Fitting a minibinder to a Knr4/Smi1-like domain

A protein surface that mixes exposed hydrophobic side chains with charged ones poses a double problem: a binder has to cover the greasy parts without stripping water from charges it cannot pair. This site on a Knr4/Smi1-like domain-containing protein from Alphaproteobacteria is such a surface, and a 94-residue minibinder meets it mainly with a sheet of beta strands. All structures and binding effects here are computed predictions, so experiments might show something different.

Target sequence: MSLSRFVEKWTIPTYPPESVSEEDLGAAEEQLGVHFPEDYRQAVLDVGLPRPTIALLDAIVERELDLHDLHDFYSPKEIVEETLSWREIGMPDRLVAIASDGSGNKFCFNADQLGGDSAGMRAIWFFDHDFGTVDEVAPSFHAWIDALCDVEPWREEPS

Starting binder sequence: SKMREEMAEYVEKFGLKAESLELREDENGAVAAFLKVSKVIDGKVKGYLGHVALKKDGRIIALKVSFSDEMKQYLTPEQIQKIGNKLAELLLQQ

Folding the sequences together gives this model.
């Protein structure tokens, strides 16, 4: 639901969501030794991985919002590749990167919270690779996406 | 693309590899360029730099950079700025 709303608000039909298979998600979980939260699993299986336009970035910049922009949702293969490579250059080992902003900072789950119970919801953390900080930005994937969907698009007022 | 090739050649002058250069736009003609650059030694990534340039109405209205601490060993602040300025220059030519 939240991710479908994101598609309607921040994407255009020219760039449809990239499909995700349960097999590919399972392979990423196995490689990382985690279980992704159910809200995340269902969203990406049902909707795919949206490709937003820059309208969200523009609104965040113009309105000076205290929100991190979102550039890419990672495919299951990219989750593994980005997580492992970034752990080599400073990202804490407990973080699993599922998305990025436009500058390469990471939206993550905390692997310590991704035990054998995939039925729950787990917080979204932001890893800022410039400052090396890790901060919780939402209590769940759905809550994070809803916050991005609550941003008003930027429009200049007619004179 | 020509812009991707030119940017890749430019960052190679600093001993860097362009991992990607992506352009995205909105319905109103605003365009952003997203550049990802790495320092690679013996096939291993040793540092990372990400630049974002946002163009509206023929002007650059934002130029953002983020880079890993390890990248500071390989690039001066002036070199980082030159890479961002080149990205902005090439985006303005679109």
């Amino acid at each position: 639901m939240s991710l479908s709303r994101f598609v309607e608000k921040w994407t255009i039909p020219t760039y449809p969501p990239e499909s995700v298979s349960e097999e590919d998600l399972g392979a990423a979980e196995e490689q990382l030794g985690v279980h992704f939260p159910e809200d995340y699993r269902q969203a990406v299986l049902d909707v795919g991985l949206p490709r937003p336009t820059i309208a969200l970035l523009d609104a965040i910049v113009e309105r000076e919002l205290d929100l991190h922009d979102l550039h890419d949702f990672y495919s299951p293969k990219e989750i593994v590749e980005e997580t492992l490579s970034w752990r080599e250059i400073g990202m804490p080992d407990r973080l699993v990167a599922i998305a990025s902003d436009g500058s390469g900072n990471k939206f993550c789950f905390n692997a310590d919270q991704l035990g054998g119970d995939s039925a729950g919801m787990r917080a979204i953390w932001f890893f800022d690779h410039d400052f090396g900080t890790v901060d919780e930005v939402a209590p769940s994937f759905h809550a994070w996406i809803d916050a991005l969907c609550d941003v008003e698009p930027w429009r200049e007022e007619p004179s | 693309s020509k812009m991707r090739e030119e940017m890749a050649e430019y960052v190679e002058k600093f001993g860097l590899k362009a991992e990607s250069l992506e352009l995205r736009e909105d319905e109103n003609g605003a365009v952003a360029a997203f550049l990802k650059v790495s320092k690679v030694i013996d096939g291993k990534v040793k540092g990372y730099l990400g630049h974002v340039a946002l163009k509206k109405d023929g002007r650059i209205i934002a130029l953002k950079v983020s880079f890993s601490d390890e990248m500071k060993q390989y690039l001066t602040p002036e070199q980082i700025q030159k890479i961002g300025n080149k990205l902005a220059e090439l985006l303005l030519q679109q």

Each variant adds one mutation to the working design, meaning the best binder so far, and is compared with it.

Ala30 to Leu, in the binder's second strand, is annotated as affinity-reducing in the prediction. The alanine only grazes target Ile54, and with leucine the binder cannot be placed reliably on the target. There may be too little room for the larger side chain, and Ala30 stays.

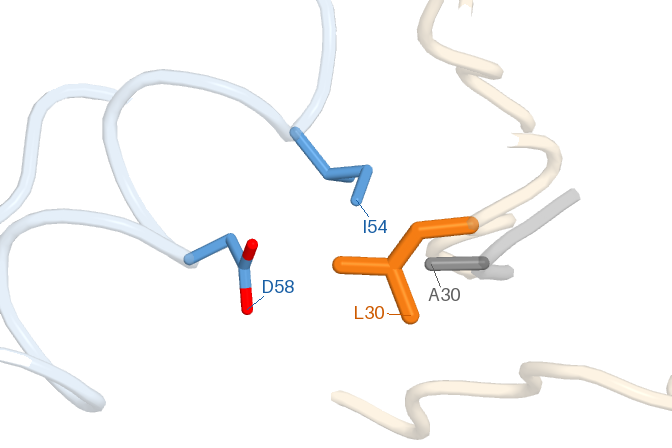
Ala30 to Leu beside target Ile54 and Asp58, with the old side chain in gray, the new one in orange and target residues in blue. Each close-up shows one of several predicted models, with close polar atoms joined by dashes; the description keeps to bonds found in a majority of the models.

After Phe34 to Tyr, also in the second strand, predicted binding remains comparable. Phenylalanine rests against target Ile54, Leu57, His71 and Gly102, while tyrosine keeps only His71 and Gly102. An aromatic ring over those residues may be sufficient, but the hydroxyl brings no evident benefit, and Phe34 is retained.

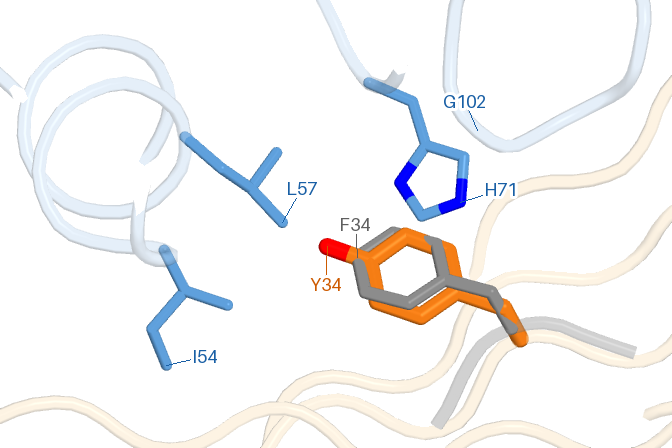
Phe34 to Tyr, with target Ile54, Leu57, His71 and Gly102.

Benchmarked against the working design, the Asp57 to Lys variant ranks far higher for predicted binding. The aspartate, in a binder loop, holds a negative charge close to target Glu156. Lysine instead lies against that glutamate and forms a salt bridge with it. Turning repulsion into attraction probably explains the gain, and Lys57 enters the working design.

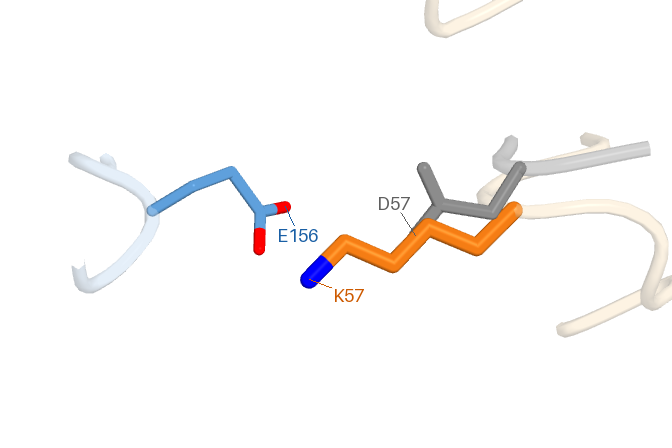
Asp57 to Lys, with target Glu156.

In this binder, His51 to Ala boosts predicted binding. This third-strand position hardly reaches target Gly102 with either side chain. Elsewhere, binder Asp26 loses its contact with target Ala55, and binder Ser66 its hydrogen bond to target Asn105. The contacts do not explain the improvement, but Ala51 is carried forward.

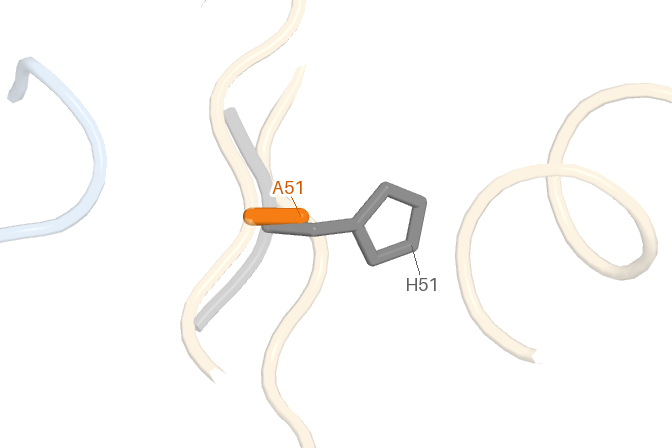
His51 to Ala, with no target residue near enough to draw.

Following Pro77 to Lys, the binder is expected to bind more weakly. Neither residue makes lasting contact with the target from this position in the third helix, although the backbone hydrogen bond from binder Ser68 to target His129 disappears. Proline restricts the backbone, so its removal may act indirectly through the binder's shape. Pro77 stays.

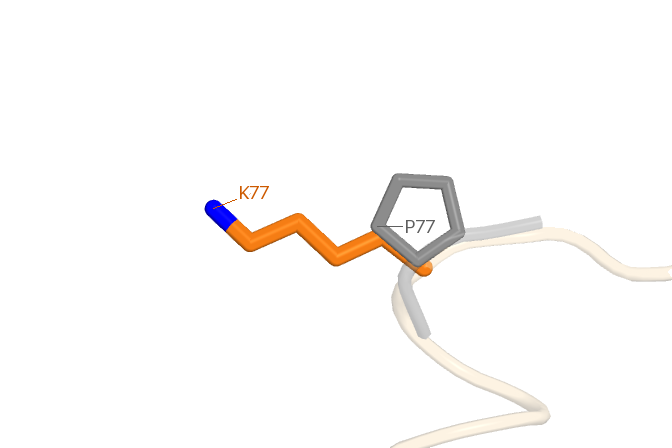
Pro77 to Lys, with no target residue within drawing range.

For Asp26 to Leu, in the first strand, the computed annotation is strongly affinity-reducing. Aspartate sits against target Ile54, close to the like charge of target Asp58. Leucine removes that charge, yet yields no dependable model of the complex, which leaves the cause unclear. An apparent repulsion is not enough to show that a residue is dispensable, and Asp26 is kept.

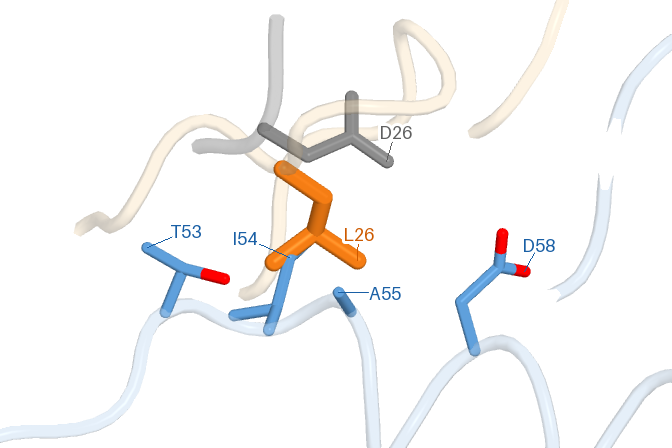
Asp26 to Leu, overlaid on the earlier design's pose, with target Thr53, Ile54, Ala55 and Asp58.

After Ala30 to Glu, modelled binding deteriorates sharply. Both side chains only brush target Ile54, so the contacts offer no direct explanation. A longer, negatively charged residue may be poorly accommodated near this hydrophobic side chain and the acidic target Asp58. The mutation is dropped.

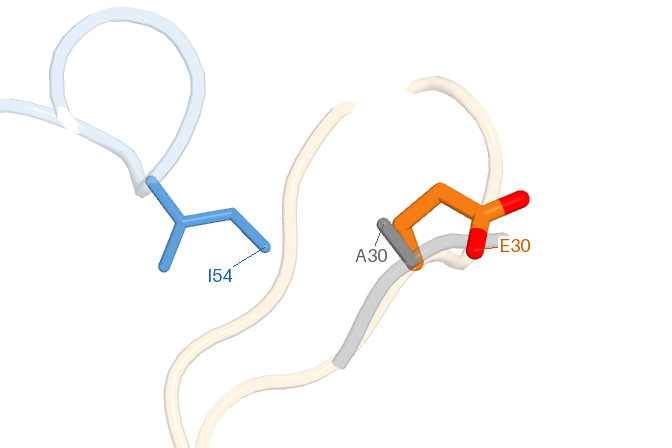
Ala30 to Glu, with target Ile54.

Compared with the working design, the Phe34 to Val variant ranks far lower for predicted binding. Valine keeps target His71 and Gly102 but loses Ile54 and Leu57, and new contacts elsewhere, such as binder Ser68 against target Trp86, do not compensate. Tyrosine gives up the same contacts without penalty, so the likelier cause is the loss of the broad, flat ring. Phe34 remains.

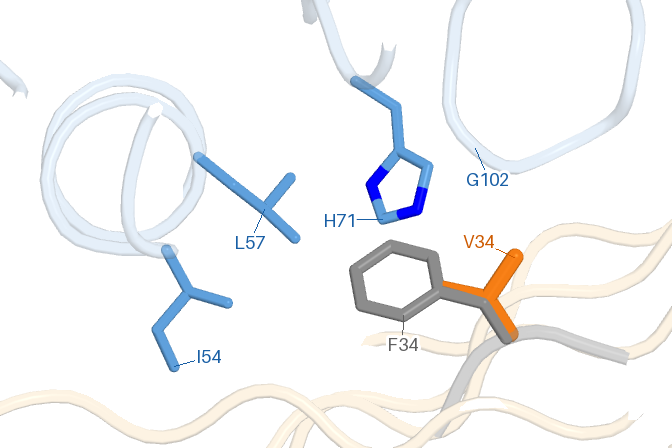
Phe34 to Val, with target Ile54, Leu57, His71 and Gly102.

In the binder that now carries Lys57 and Ala51, Ala30 to Leu greatly reduces predicted binding. Where alanine skims target Ile54, leucine presses on both Ile54 and Asp58. Meanwhile, binder Asp26 loses its packing against Ile54, and binder Lys56 its packing against Asp58. Added bulk seems to displace its neighbors, a reading consistent with both leucine and glutamate faring poorly here. Alanine is retained.

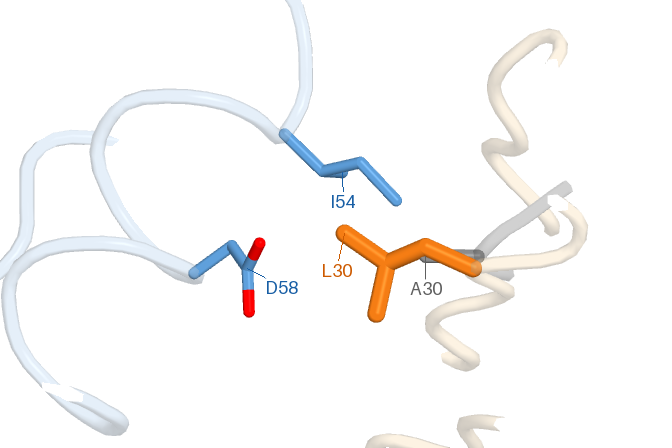
Ala30 to Leu, with target Ile54 and Asp58.

Following Glu25 to Phe, the binder is predicted to bind about as strongly as before. The first-strand glutamate lies at the fringe of target Thr53 and Ile54. With phenylalanine, a hydrogen bond joins this position's backbone to that of Ile54, and binder Asp26 regains target Ala55. Neither contact uses the new ring, which may be why it adds little. Glu25 stays.

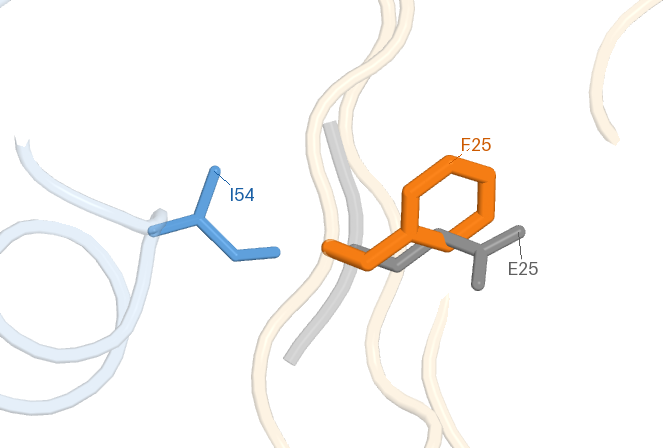
Glu25 to Phe, with target Ile54.

Phe67 to Ala, in the fourth strand, is annotated as strongly affinity-enhancing in the prediction. Phe67 makes a backbone hydrogen bond to target Asp130, whereas alanine has only marginal contact with target His129 and Asp130. However, binder Lys72 now forms a salt bridge with Asp130 and a hydrogen bond to its backbone, and binder Ile61 settles against target Val61. Removing the ring plausibly lets other residues fit more closely. Ala67 joins the working design.

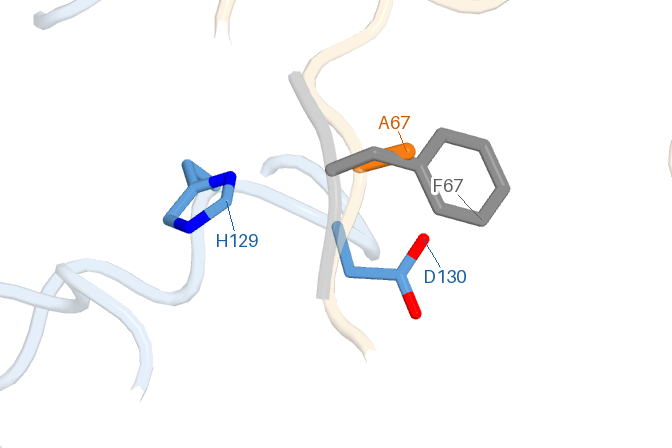
Phe67 to Ala, with target His129 and Asp130.

After Phe34 to Gln, computed binding deteriorates. Glutamine keeps target His71 and hydrogen bonds to the Gly102 backbone, but gives up Ile54 and Leu57. Binder Glu22 and Arg24 each lose a hydrogen bond to His71, while binder Ser66 gains bonds to target Ser103 and Asn105. The new polar contacts apparently cannot replace an aromatic ring, and Phe34 is kept.

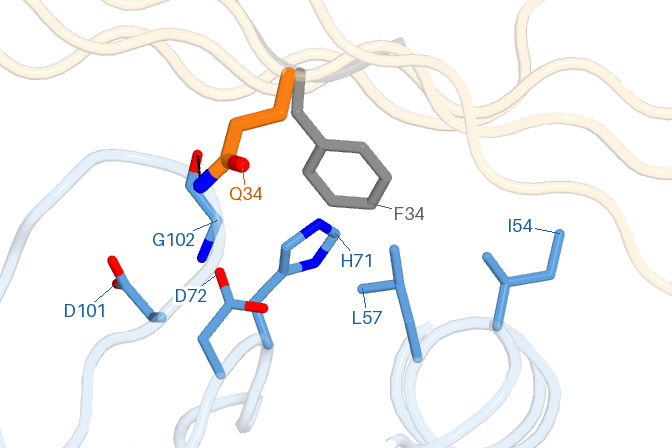
Phe34 to Gln, with target Ile54, Leu57, His71, Asp72, Asp101 and Gly102.

Set against the working design, the Gly50 to Tyr variant ranks about equally for predicted binding. The third-strand glycine scarcely meets target Ser103 and His129, while tyrosine covers both, along with Trp86 and Gly104. In exchange, binder Tyr48 leaves Gly104 and His129 and gains target Ile89, and binder Val52 loses Ser103. The new ring seems mostly to take over surface that is already covered, so Gly50 stays.

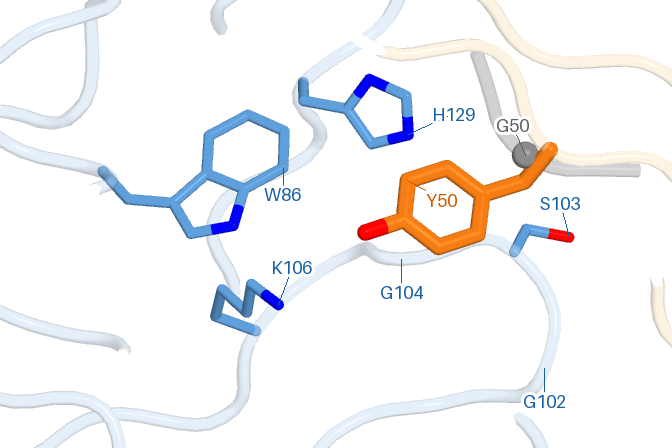
Gly50 to Tyr, with target residues including Trp86, Ser103, Gly104 and His129.

In this binder, Ala32 to Leu severely reduces predicted binding. The second-strand alanine sets its methyl group directly against target Ile54, and the leucine variant has no trustworthy bound arrangement. Crowding at an already snug contact is a reasonable inference. Ala32 remains.

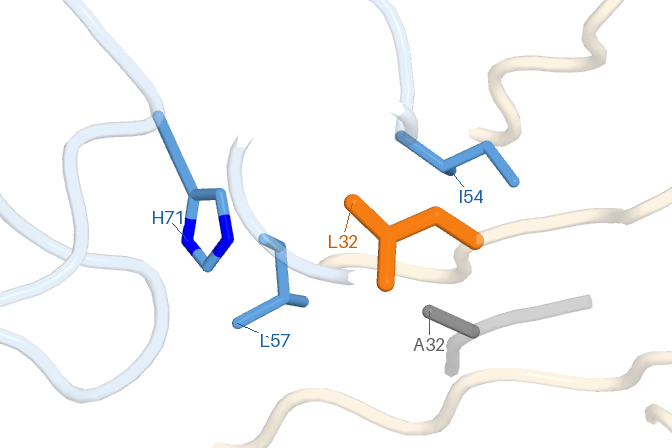
Ala32 to Leu, with target Ile54, Leu57 and His71.

Following Leu54 to Tyr, in the third strand, the binder is expected to bind more weakly. Leucine rests on target Val61. Tyrosine keeps that contact, reaches target Ile54 and Asp58, and hydrogen bonds to Asp58. Binder Ala32 and Phe34, however, both lose their contact with Ile54, suggesting that the larger residue disturbs an existing fit. Leu54 is retained.

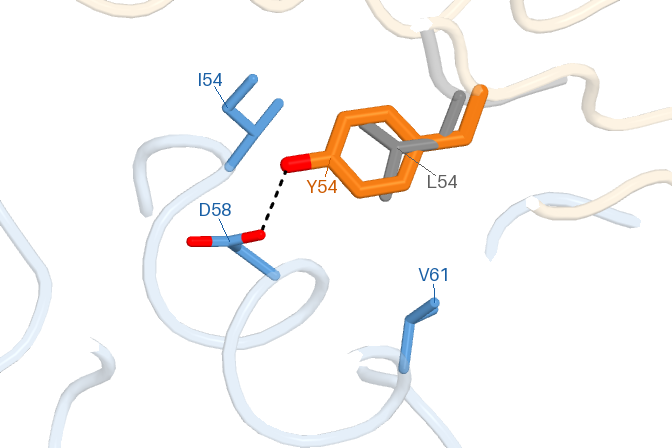
Binder Leu54 to Tyr, with target Ile54, Asp58 and Val61.

The best design of the series combines Asp57 to Lys, His51 to Ala and Phe67 to Ala. It ranks far above the start for predicted binding, and its interface is modelled with confidence.

Final binder sequence: SKMREEMAEYVEKFGLKAESLELREDENGAVAAFLKVSKVIDGKVKGYLGAVALKKKGRIIALKVSASDEMKQYLTPEQIQKIGNKLAELLLQQ

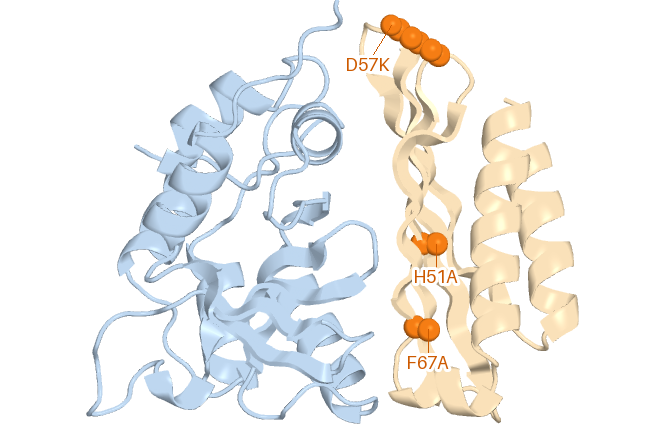
The final complex, with the target in pale blue, the binder in pale orange and the side chains that differ from the start as orange spheres.

Against this target, the predictions favor an aromatic ring at binder position 34, over target His71 and Gly102. They also favor small residues at binder positions 30 and 32 beside target Ile54, and leucine over tyrosine at position 54 against target Val61. Around this center, positive side chains suit the target's acids: binder Lys57 pairs with Glu156, and the modelled complex also pairs binder Arg24 with target Asp72, Lys56 with Asp58, Glu62 and Glu156, Lys64 with Asp101, and Lys72 with Asp130, although those binder positions are not varied here.

Elsewhere in the binder, the predictions prefer alanine to the original rings at positions 51 and 67, and support keeping Asp26 and Pro77. They disfavor an acid facing target Glu156, a nonaromatic residue at binder position 34, and extra bulk around target Ile54, where new contacts can come at the cost of existing ones.